Substitutions in a minibinder against a GGDEF domain-containing protein from Dethiobacter

Target sequence: MIINLPLTEYVSFSFQELLELELKRAYRGKQPFSLTLLSFPSGTQADRSLLVLQETLRDTDTVFRHSEASFLVFMPMTNKEGLEIVVERLKQSLVSRDYLDDNALGTEFKAISVTYPEDGDSKNVLLKRLEEKAKNI

Starting binder, 71 residues: SLEPVFIIFALLMKYVRYGAFEDDEEAREFFEKLRAFALRKAKSEEERREIEEEMEELREELEELLEELNQ

Computed backbone of the complex, before any changes:
């Protein structure tokens, strides 16, 4: 599902509640999950990518608009290996569309990720680490 | 507007179908948090009443889905 709303109180609410729910589930079931920040050079390029995201991501994945040019993607039941597979597939799809449209939009997107439990075992730790990774790029 | 509420409600319904909640009460708790959040954003008593009416309709949809899945 794609939550393509302005970064607002509702987007923040839904993301926070979903993350808390999954932390409870992952703790009990010893399951991983991943959070990915996708950043594009512009809001126009981010908007063009929405159909590719919908076609590439699984039904269980949820996309939240993070800023004009970025999305926060929640990926339940996804470890680092699964995350890398999805990101690579997304990159290839974006590059293919950019080439056909005479644009290089897909080759310029960046993906920064954290995975439970390897990168943290609480909401605040995971989000802080994602923010730290985003600042280094 | 209520568009963000409908989008988040669709997320809730999707998660109910996935079995992401431990039980029906956890799903209802999510719904009540969404309802409380929406009511906090009402700018007038009239808007508050409109939100309350719409949330009752959405509650019925949630309860119908929960009943369906228990059969």
């Amino acid at each position: 599902m794609i939550i393509n709303l302005p970064l607002t109180e509702y987007v923040s609410f839904s993301f926070q509640e979903l993350l808390e729910l999954e932390l409870k589930r992952a703790y009990r079931g010893k399951q991983p999950f991943s959070l990915t920040l996708l950043s594009f050079p512009s809001g126009t390029q981010a908007d063009r990518s929405l159909l590719v995201l919908q076609e590439t991501l699984r039904d269980t994945d949820t996309v939240f608009r993070h800023s004009e040019a970025s999305f926060l993607v929640f990926m339940p039941m996804t470890n680092k290996e699964g995350l890398e597979i999805v990101v690579e597939r997304l990159k290839q799809s974006l590059v293919s569309r950019d080439y056909l449209d005479d644009n290089a939009l897909g080759t310029e997107f960046k993906a920064i990720s954290v995975t439970y439990p390897e990168d943290g075992d609480s909401k605040n730790v995971l989000l802080k680490r994602l923010e730290e990774k985003a600042k280094n790029i | 507007s209520l568009e963000p509420v409908f989008i988040i409600f669709a997320l809730l319904m999707k998660y109910v179908r996935y079995g992401a909640f431990e039980d029906d009460e956890e799903a209802r708790e999510f719904f009540e948090k969404l309802r409380a959040f929406a009511l906090r954003k009402a700018k007038s008593e009239e808007e508050r009443r409109e939100i309350e009416e719409e949330m009752e309709e959405l509650r019925e949809e949630l309860e119908e889905l929960l009943e369906e899945l228990n059969q």

The site on this GGDEF domain-containing protein includes a helical surface where target Y10, F13, L18 and L21 lie among the charged E9, E17, E22, K24, R25 and R28. Beside it are the target's D59–D61 loop and strand residues T62 and F64. The binder meets the site with its first two helices and the loop between them. All structures and binding effects described here are computed, and none is measured. Each candidate is made from the best design so far, initially the starting binder, and compared with it. Substitutions always refer to the binder.

As a result of A20V, predicted affinity falls sharply. In the starting binder, loop residue A20 makes a backbone hydrogen bond to target R25. The valine candidate has no reliably modelled binding position, so the loss cannot be traced to a particular contact. The starting binder is retained.

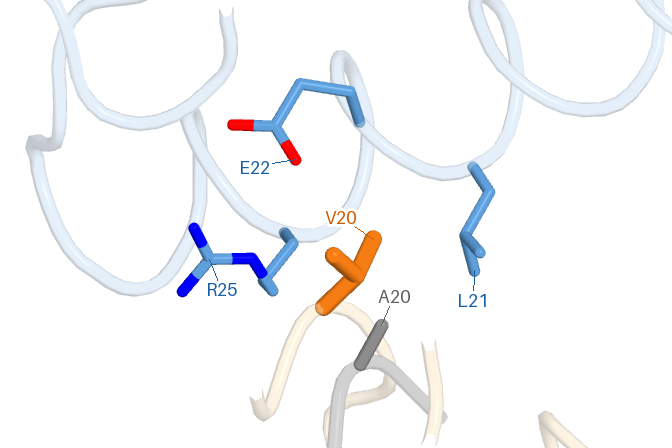
A20V beside target L21, E22 and R25, with the old side chain gray, the new one orange and target residues blue, as in every close-up. Throughout, dashed lines are the polar contacts of just the one model drawn; the text goes by what most predictions agree on, which may be fewer bonds.

Once L34F is made in helix 2, the binder is expected to grip the target much more tightly. Leucine touches only target F13, whereas phenylalanine reaches both Y10 and F13, suggesting that a larger, aromatic side chain fits this pair of rings better. Binder L11 also gains contacts with target I3 and F64, although binder I8 and K41 each lose one. L34F is carried forward.

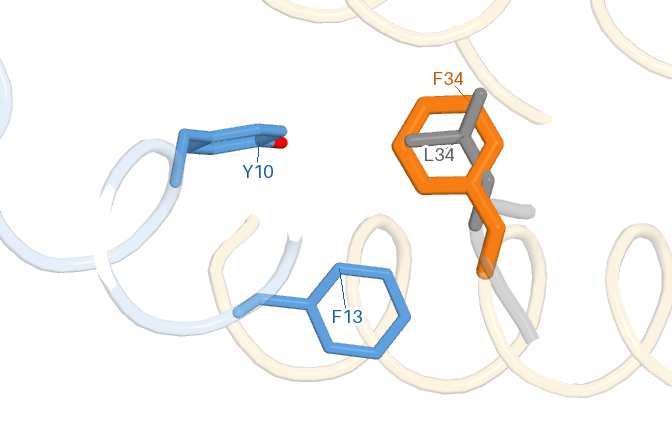
L34F with target Y10 and F13.

The P4M/V5W candidate's predicted affinity is greatly reduced. Near the start of helix 1, binder P4 and V5 rest against target Y10. Two bulkier side chains may crowd this edge, but the complex is too uncertain to show that or to separate their effects. Both are discarded.

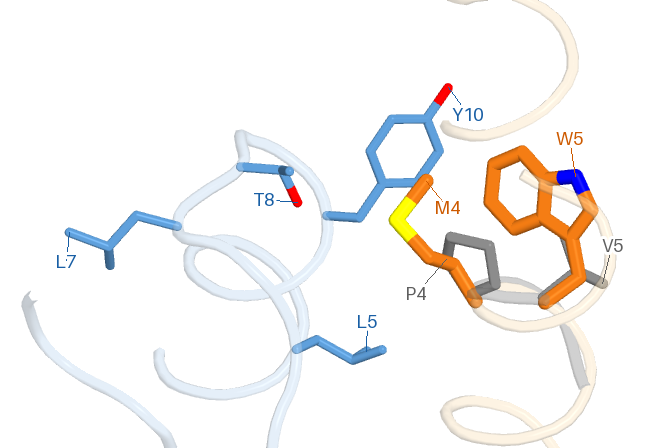
P4M/V5W with target L5, L7, T8 and Y10.

Taken on its own, A20F appears to disfavor binding in the model. Alanine here only grazes target L21, R25 and R28, while phenylalanine lies against target T60, and binder E26 gains a contact with target L21. These added contacts do not explain the decline, and alanine stays.

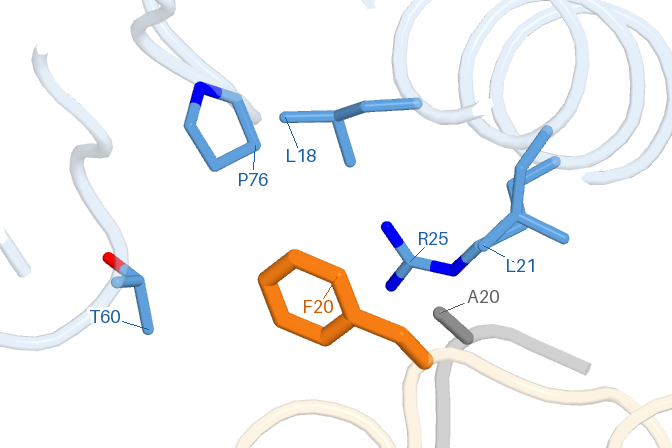
A20F with target L18, L21, R25, T60 and P76.

With I8V/Y18R/F30W, computed affinity increases. In helix 1, V8 keeps isoleucine's contacts with target Y10 and S14, and R18 keeps tyrosine's contact with target T60 while adding hydrogen bonds to the backbone of D59 and T60. In helix 2, W30 covers target F13 as well as E17. Arginine's hydrogen-bond donors and tryptophan's broad ring are both plausible contributors, but neither is tested alone. All three substitutions are carried forward.

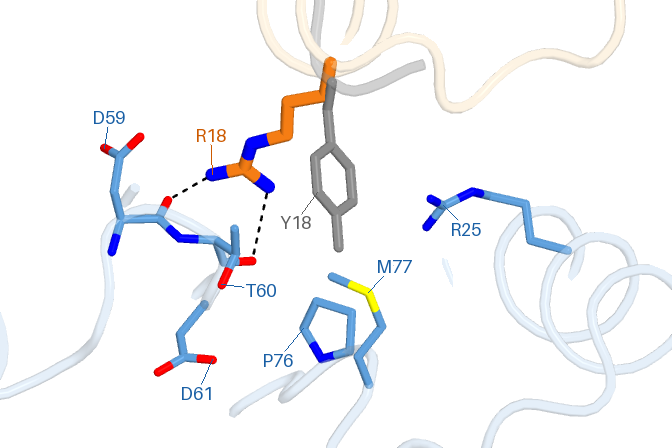
Y18R with target R25, D59, T60, D61, P76 and M77.

Once E26L is made, the binder is predicted to hold the target more loosely than the best design so far does. E26, in helix 2, forms a salt bridge with target R28, and leucine finds no lasting contact. An acid probably suits this positively charged edge better than a hydrocarbon does. Glutamate is kept.

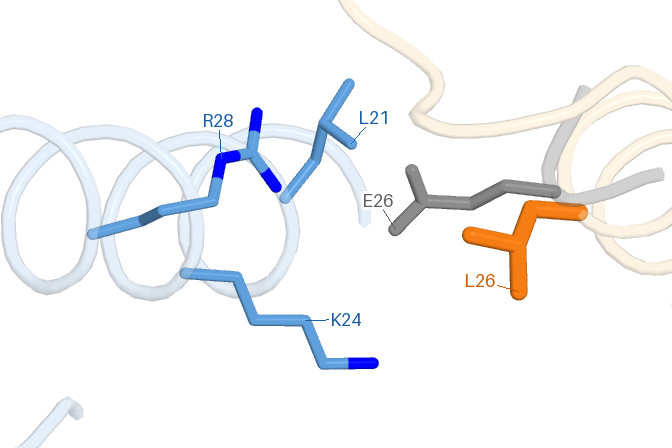
E26L with target L21, K24 and R28.

The I7T/A20N/F37V candidate's modelled affinity drops steeply. T7 still touches target I3 and L5, and N20 adds a hydrogen bond to target E22. In helix 2, however, F37 spans target E9, Y10 and F13, whereas valine reaches only F13. That shrunken footprint is a likely cost, though the three effects are not separated. None is retained.

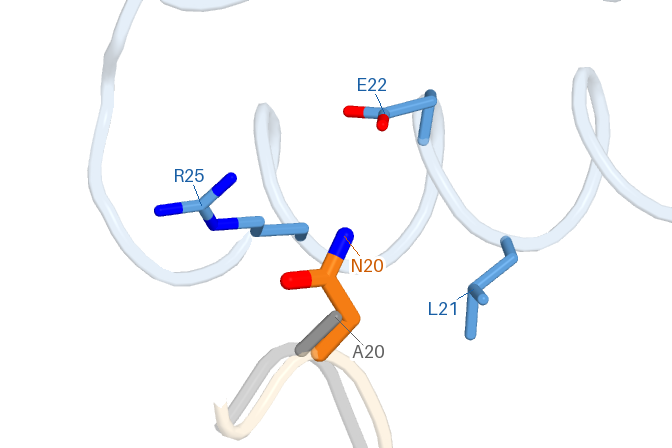
A20N with target L21, E22 and R25.

By itself, L11E is predicted to disfavor binding strongly. This helix 1 leucine lies against target M1 and F64, while glutamate merely brushes T62. The hydrogen bond from binder Y15 to target E22 also disappears. A charged group is probably a poor replacement on this nonpolar surface, and leucine stays.

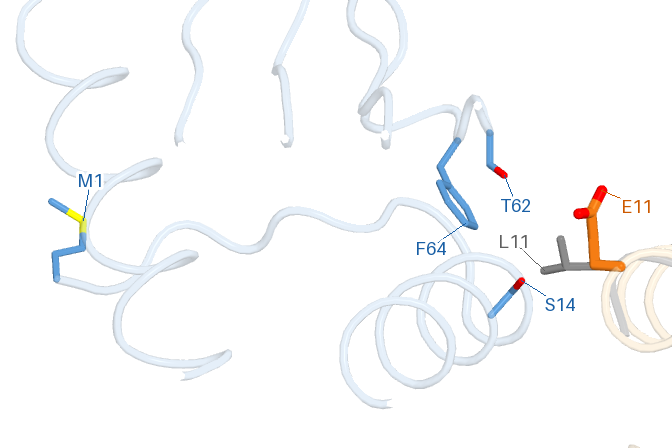
L11E with target M1, S14, T62 and F64.

As a result of A20V/E60K, predicted affinity rises. Valine keeps alanine's contact with target R25 and adds one with L21, and the backbone hydrogen bond moves from target R25 to R28. Binder position 60, in helix 3, has no persistent target contact with either side chain. Because A20V alone fares badly in the starting binder, its value may depend on the substitutions accepted since, or on E60K. The pair is carried forward.

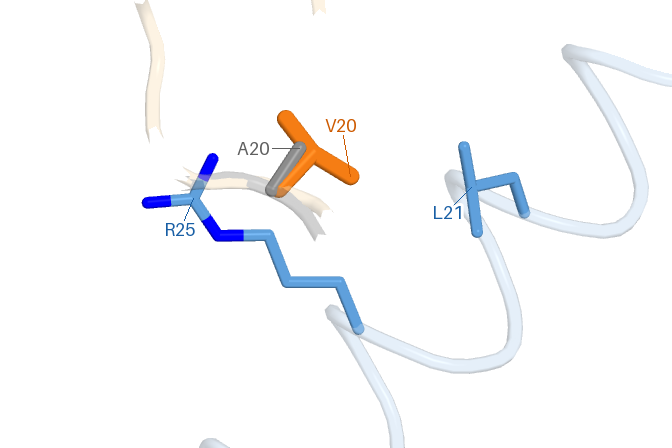
A20V with target L21 and R25.

Once K14P/F34L is made, the expected grip is far weaker. K14, in helix 1, hydrogen-bonds to target T62 and the backbone of D59 and D61. Proline only touches target M1 and may also distort the helix. L34 gives up the contact with target Y10, reversing the earlier gain. Either could account for the decline, and both are discarded.

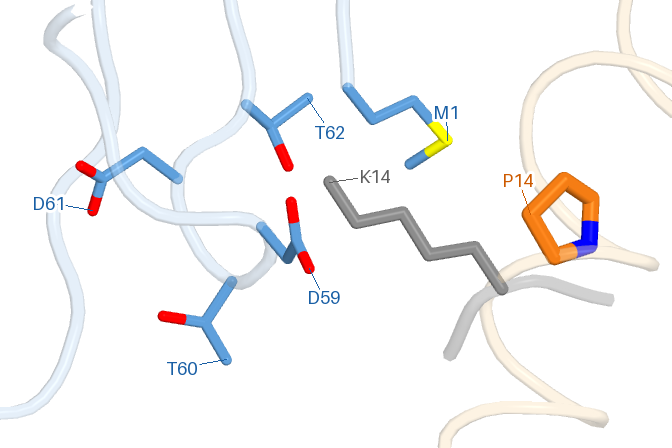
K14P with target M1, D59, T60, D61 and T62.

The V8I/Y15R/R18M candidate's computed affinity is much lower. In helix 1, I8 makes the same contacts as valine. R15 retains tyrosine's contacts with target L18 and T62 and forms a salt bridge with target E22, while M18 loses arginine's bridge to that residue. Binder K14 also loses its hydrogen bonds to target D61 and T62. Disturbance of this polar network may be responsible, and the candidate is set aside.

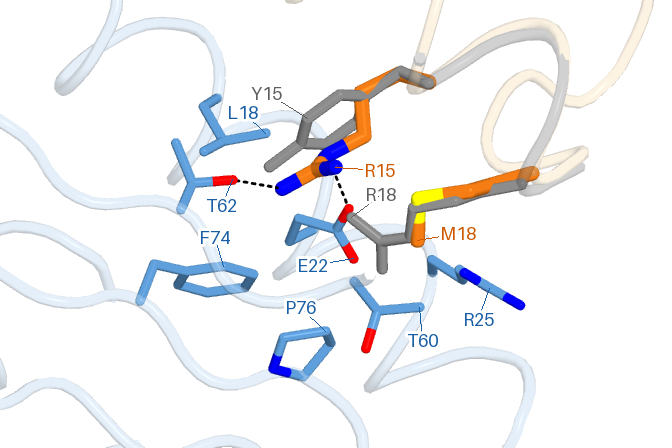
Y15R/R18M with target L18, E22, R25, T60, T62, F74 and P76.

Taken together, V5I/K33R/F34Y appears to disfavor binding strongly in the model. I5 and Y34 keep their predecessors' contacts with the target's aromatic residues. In helix 2, R33 preserves the salt bridge to target E17 but loses lysine's packing against F13 and E17, and binder W30 leaves target L18. Poorer packing may contribute, though these modest changes do not fully explain so large a loss. None is kept.

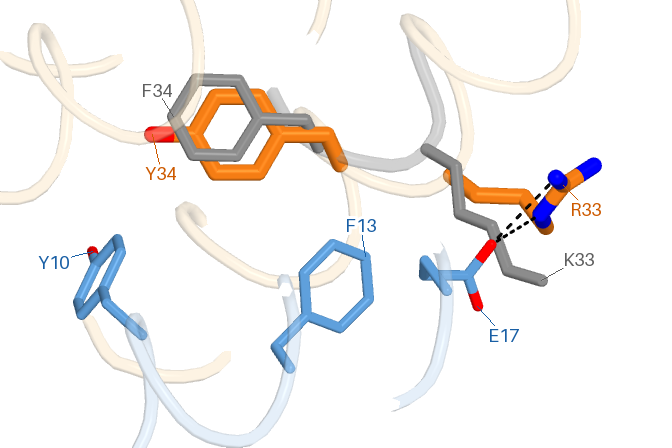
K33R/F34Y with target Y10, F13 and E17.

With K14H/V20A/W30F, predicted affinity decreases sharply. Of lysine's three hydrogen-bond partners, H14 keeps only target D59. A20 no longer reaches target L21, and F30 touches only target E17, where tryptophan also covers F13 and L18. Binder Y15 and R18 lose their links to target E22 as well. The losses are too widespread to assign to one substitution, and all three are discarded.

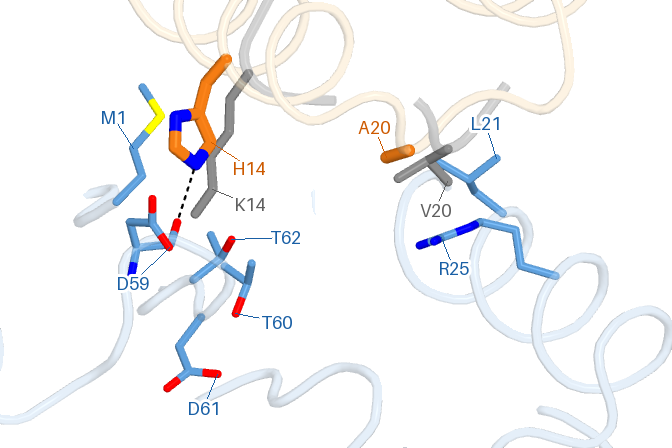
K14H/V20A with target M1, L21, R25, D59, T60, D61 and T62.

When L11E is made again, now in the design carrying V20 and K60, the binder is expected to grip far more loosely. Leucine here rests on target L18, whereas glutamate scarcely reaches target S14 and T62. Binder K14 loses all three of its hydrogen bonds. The agreement between two backgrounds suggests that position 11 needs a nonpolar side chain, and leucine remains.

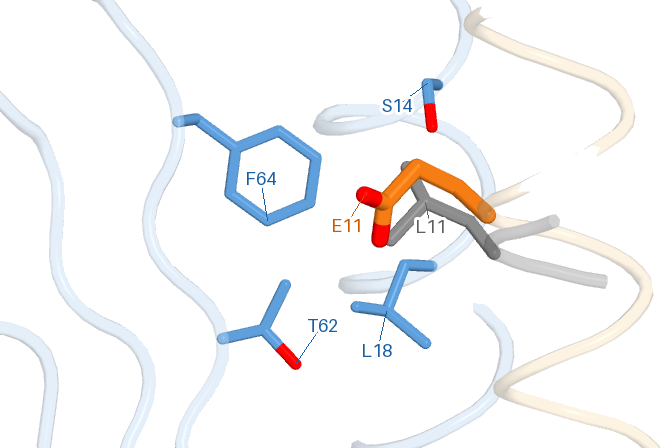
L11E with target S14, L18, T62 and F64.

The K33F candidate's predicted affinity is greatly decreased. Lysine lays its hydrocarbon chain against target F13 and E17 and pairs its charge with E17. Phenylalanine cannot form that salt bridge, which may matter, but no dependable arrangement of the complex emerges to confirm it. K33 is retained.

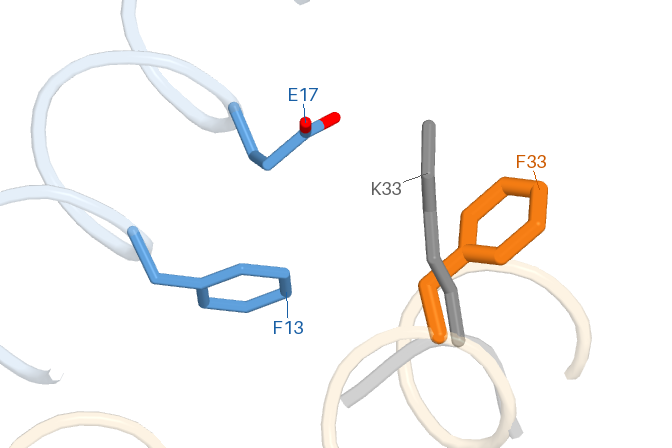
K33F, laid onto the earlier design's pose, with target F13 and E17.

As a pair, K14R/F37M is computed to disfavor binding strongly. R14 keeps the hydrogen bonds to target D59 and T62 and touches M1, but lacks the bond to D61. M37 touches the same three target residues as phenylalanine, while binder W30 loses target L18. Lysine's compact tip or phenylalanine's rigid ring may fit better, but the contacts do not settle which. Neither substitution is kept.

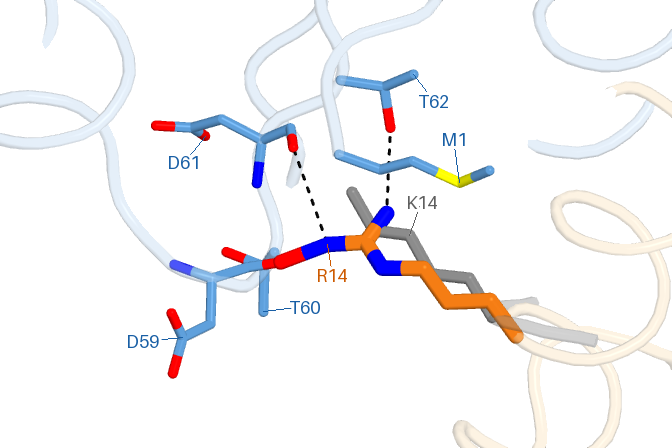
K14R with target M1, D59, T60, D61 and T62.

As a result of Y15E/E22R/A38V, modelled affinity falls steeply. E15 loses tyrosine's hydrogen bonds to target E22 and T62 and places a negative charge near target E22. In the binder loop, E22R removes the salt bridge to target R28. In helix 2, V38 only grazes target Y10, which alanine packs against. The two charge mismatches offer a likely explanation, although neither is isolated. The candidate is discarded.

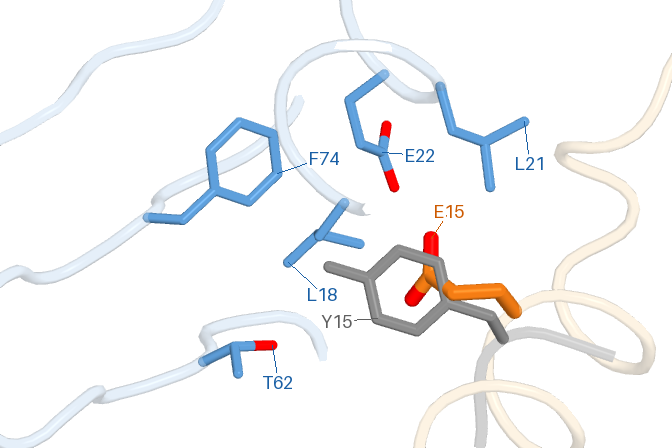
Y15E with target L18, L21, E22, T62 and F74.

Once V5P/R18W/K41Q is made, the predicted grip is much looser. Beforehand, binder V5 touches target Y10, and binder R18 and K41 form salt bridges with target E22 and E9, respectively. The substitutions remove both charges and put a proline in helix 1. The candidate cannot be placed on the target with confidence, so the cause remains uncertain, and it is not retained.

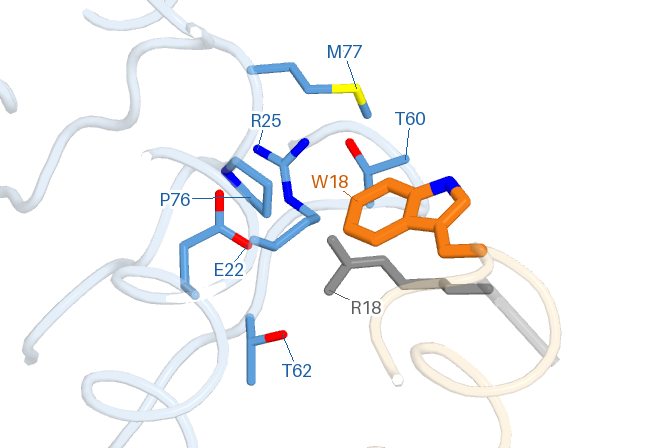
R18W with target E22, R25, T60, T62, P76 and M77.

The best design overall carries I8V/Y18R/A20V/F30W/L34F/E60K. Its interface is modelled with confidence, and it is predicted to bind far better than the starting binder.

Final sequence: SLEPVFIVFALLMKYVRRGVFEDDEEAREWFEKFRAFALRKAKSEEERREIEEEMEELRKELEELLEELNQ

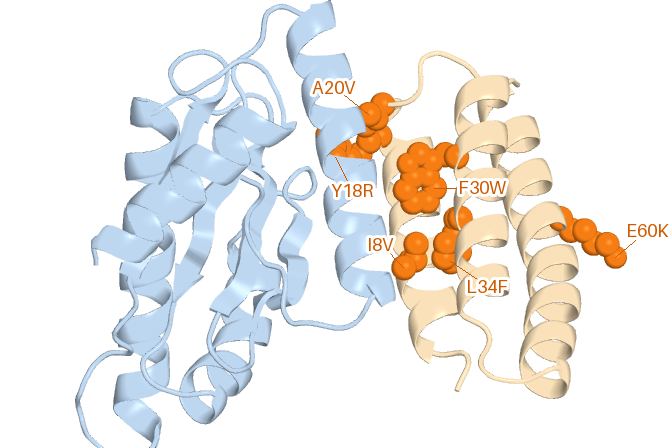
The final complex, with the target pale blue, the binder pale orange and side chains that differ from the start shown as orange spheres.

Against this target, the predictions favor an aromatic face on helix 2, with binder W30, F34 and F37 covering target Y10 and F13. The evidence is clearest for phenylalanine over leucine at position 34. Compact side chains at binder positions 4, 5, 8 and 38 surround target Y10, and position 11 favors nonpolar leucine against target L18. In the loop, binder V20 and F21 rest on target L21, though valine is favored only in the company of other substitutions.

Around this core, the predictions favor matched polar groups. Binder K14 donates hydrogen bonds to target D59, D61 and T62, and binder Y15 and R18 engage target E22. Binder K33 and K41 pair with target E17 and E9, while binder E22 and E26 meet target R28 and K24. Single substitutions argue against an acid at position 11, phenylalanine at 20 or 33, and leucine in place of the acid at 26. Combined substitutions suggest, less firmly, avoiding replacement of K14, smaller side chains on the aromatic face, added bulk at positions 4 and 5, and charges that repel target E22 or R28.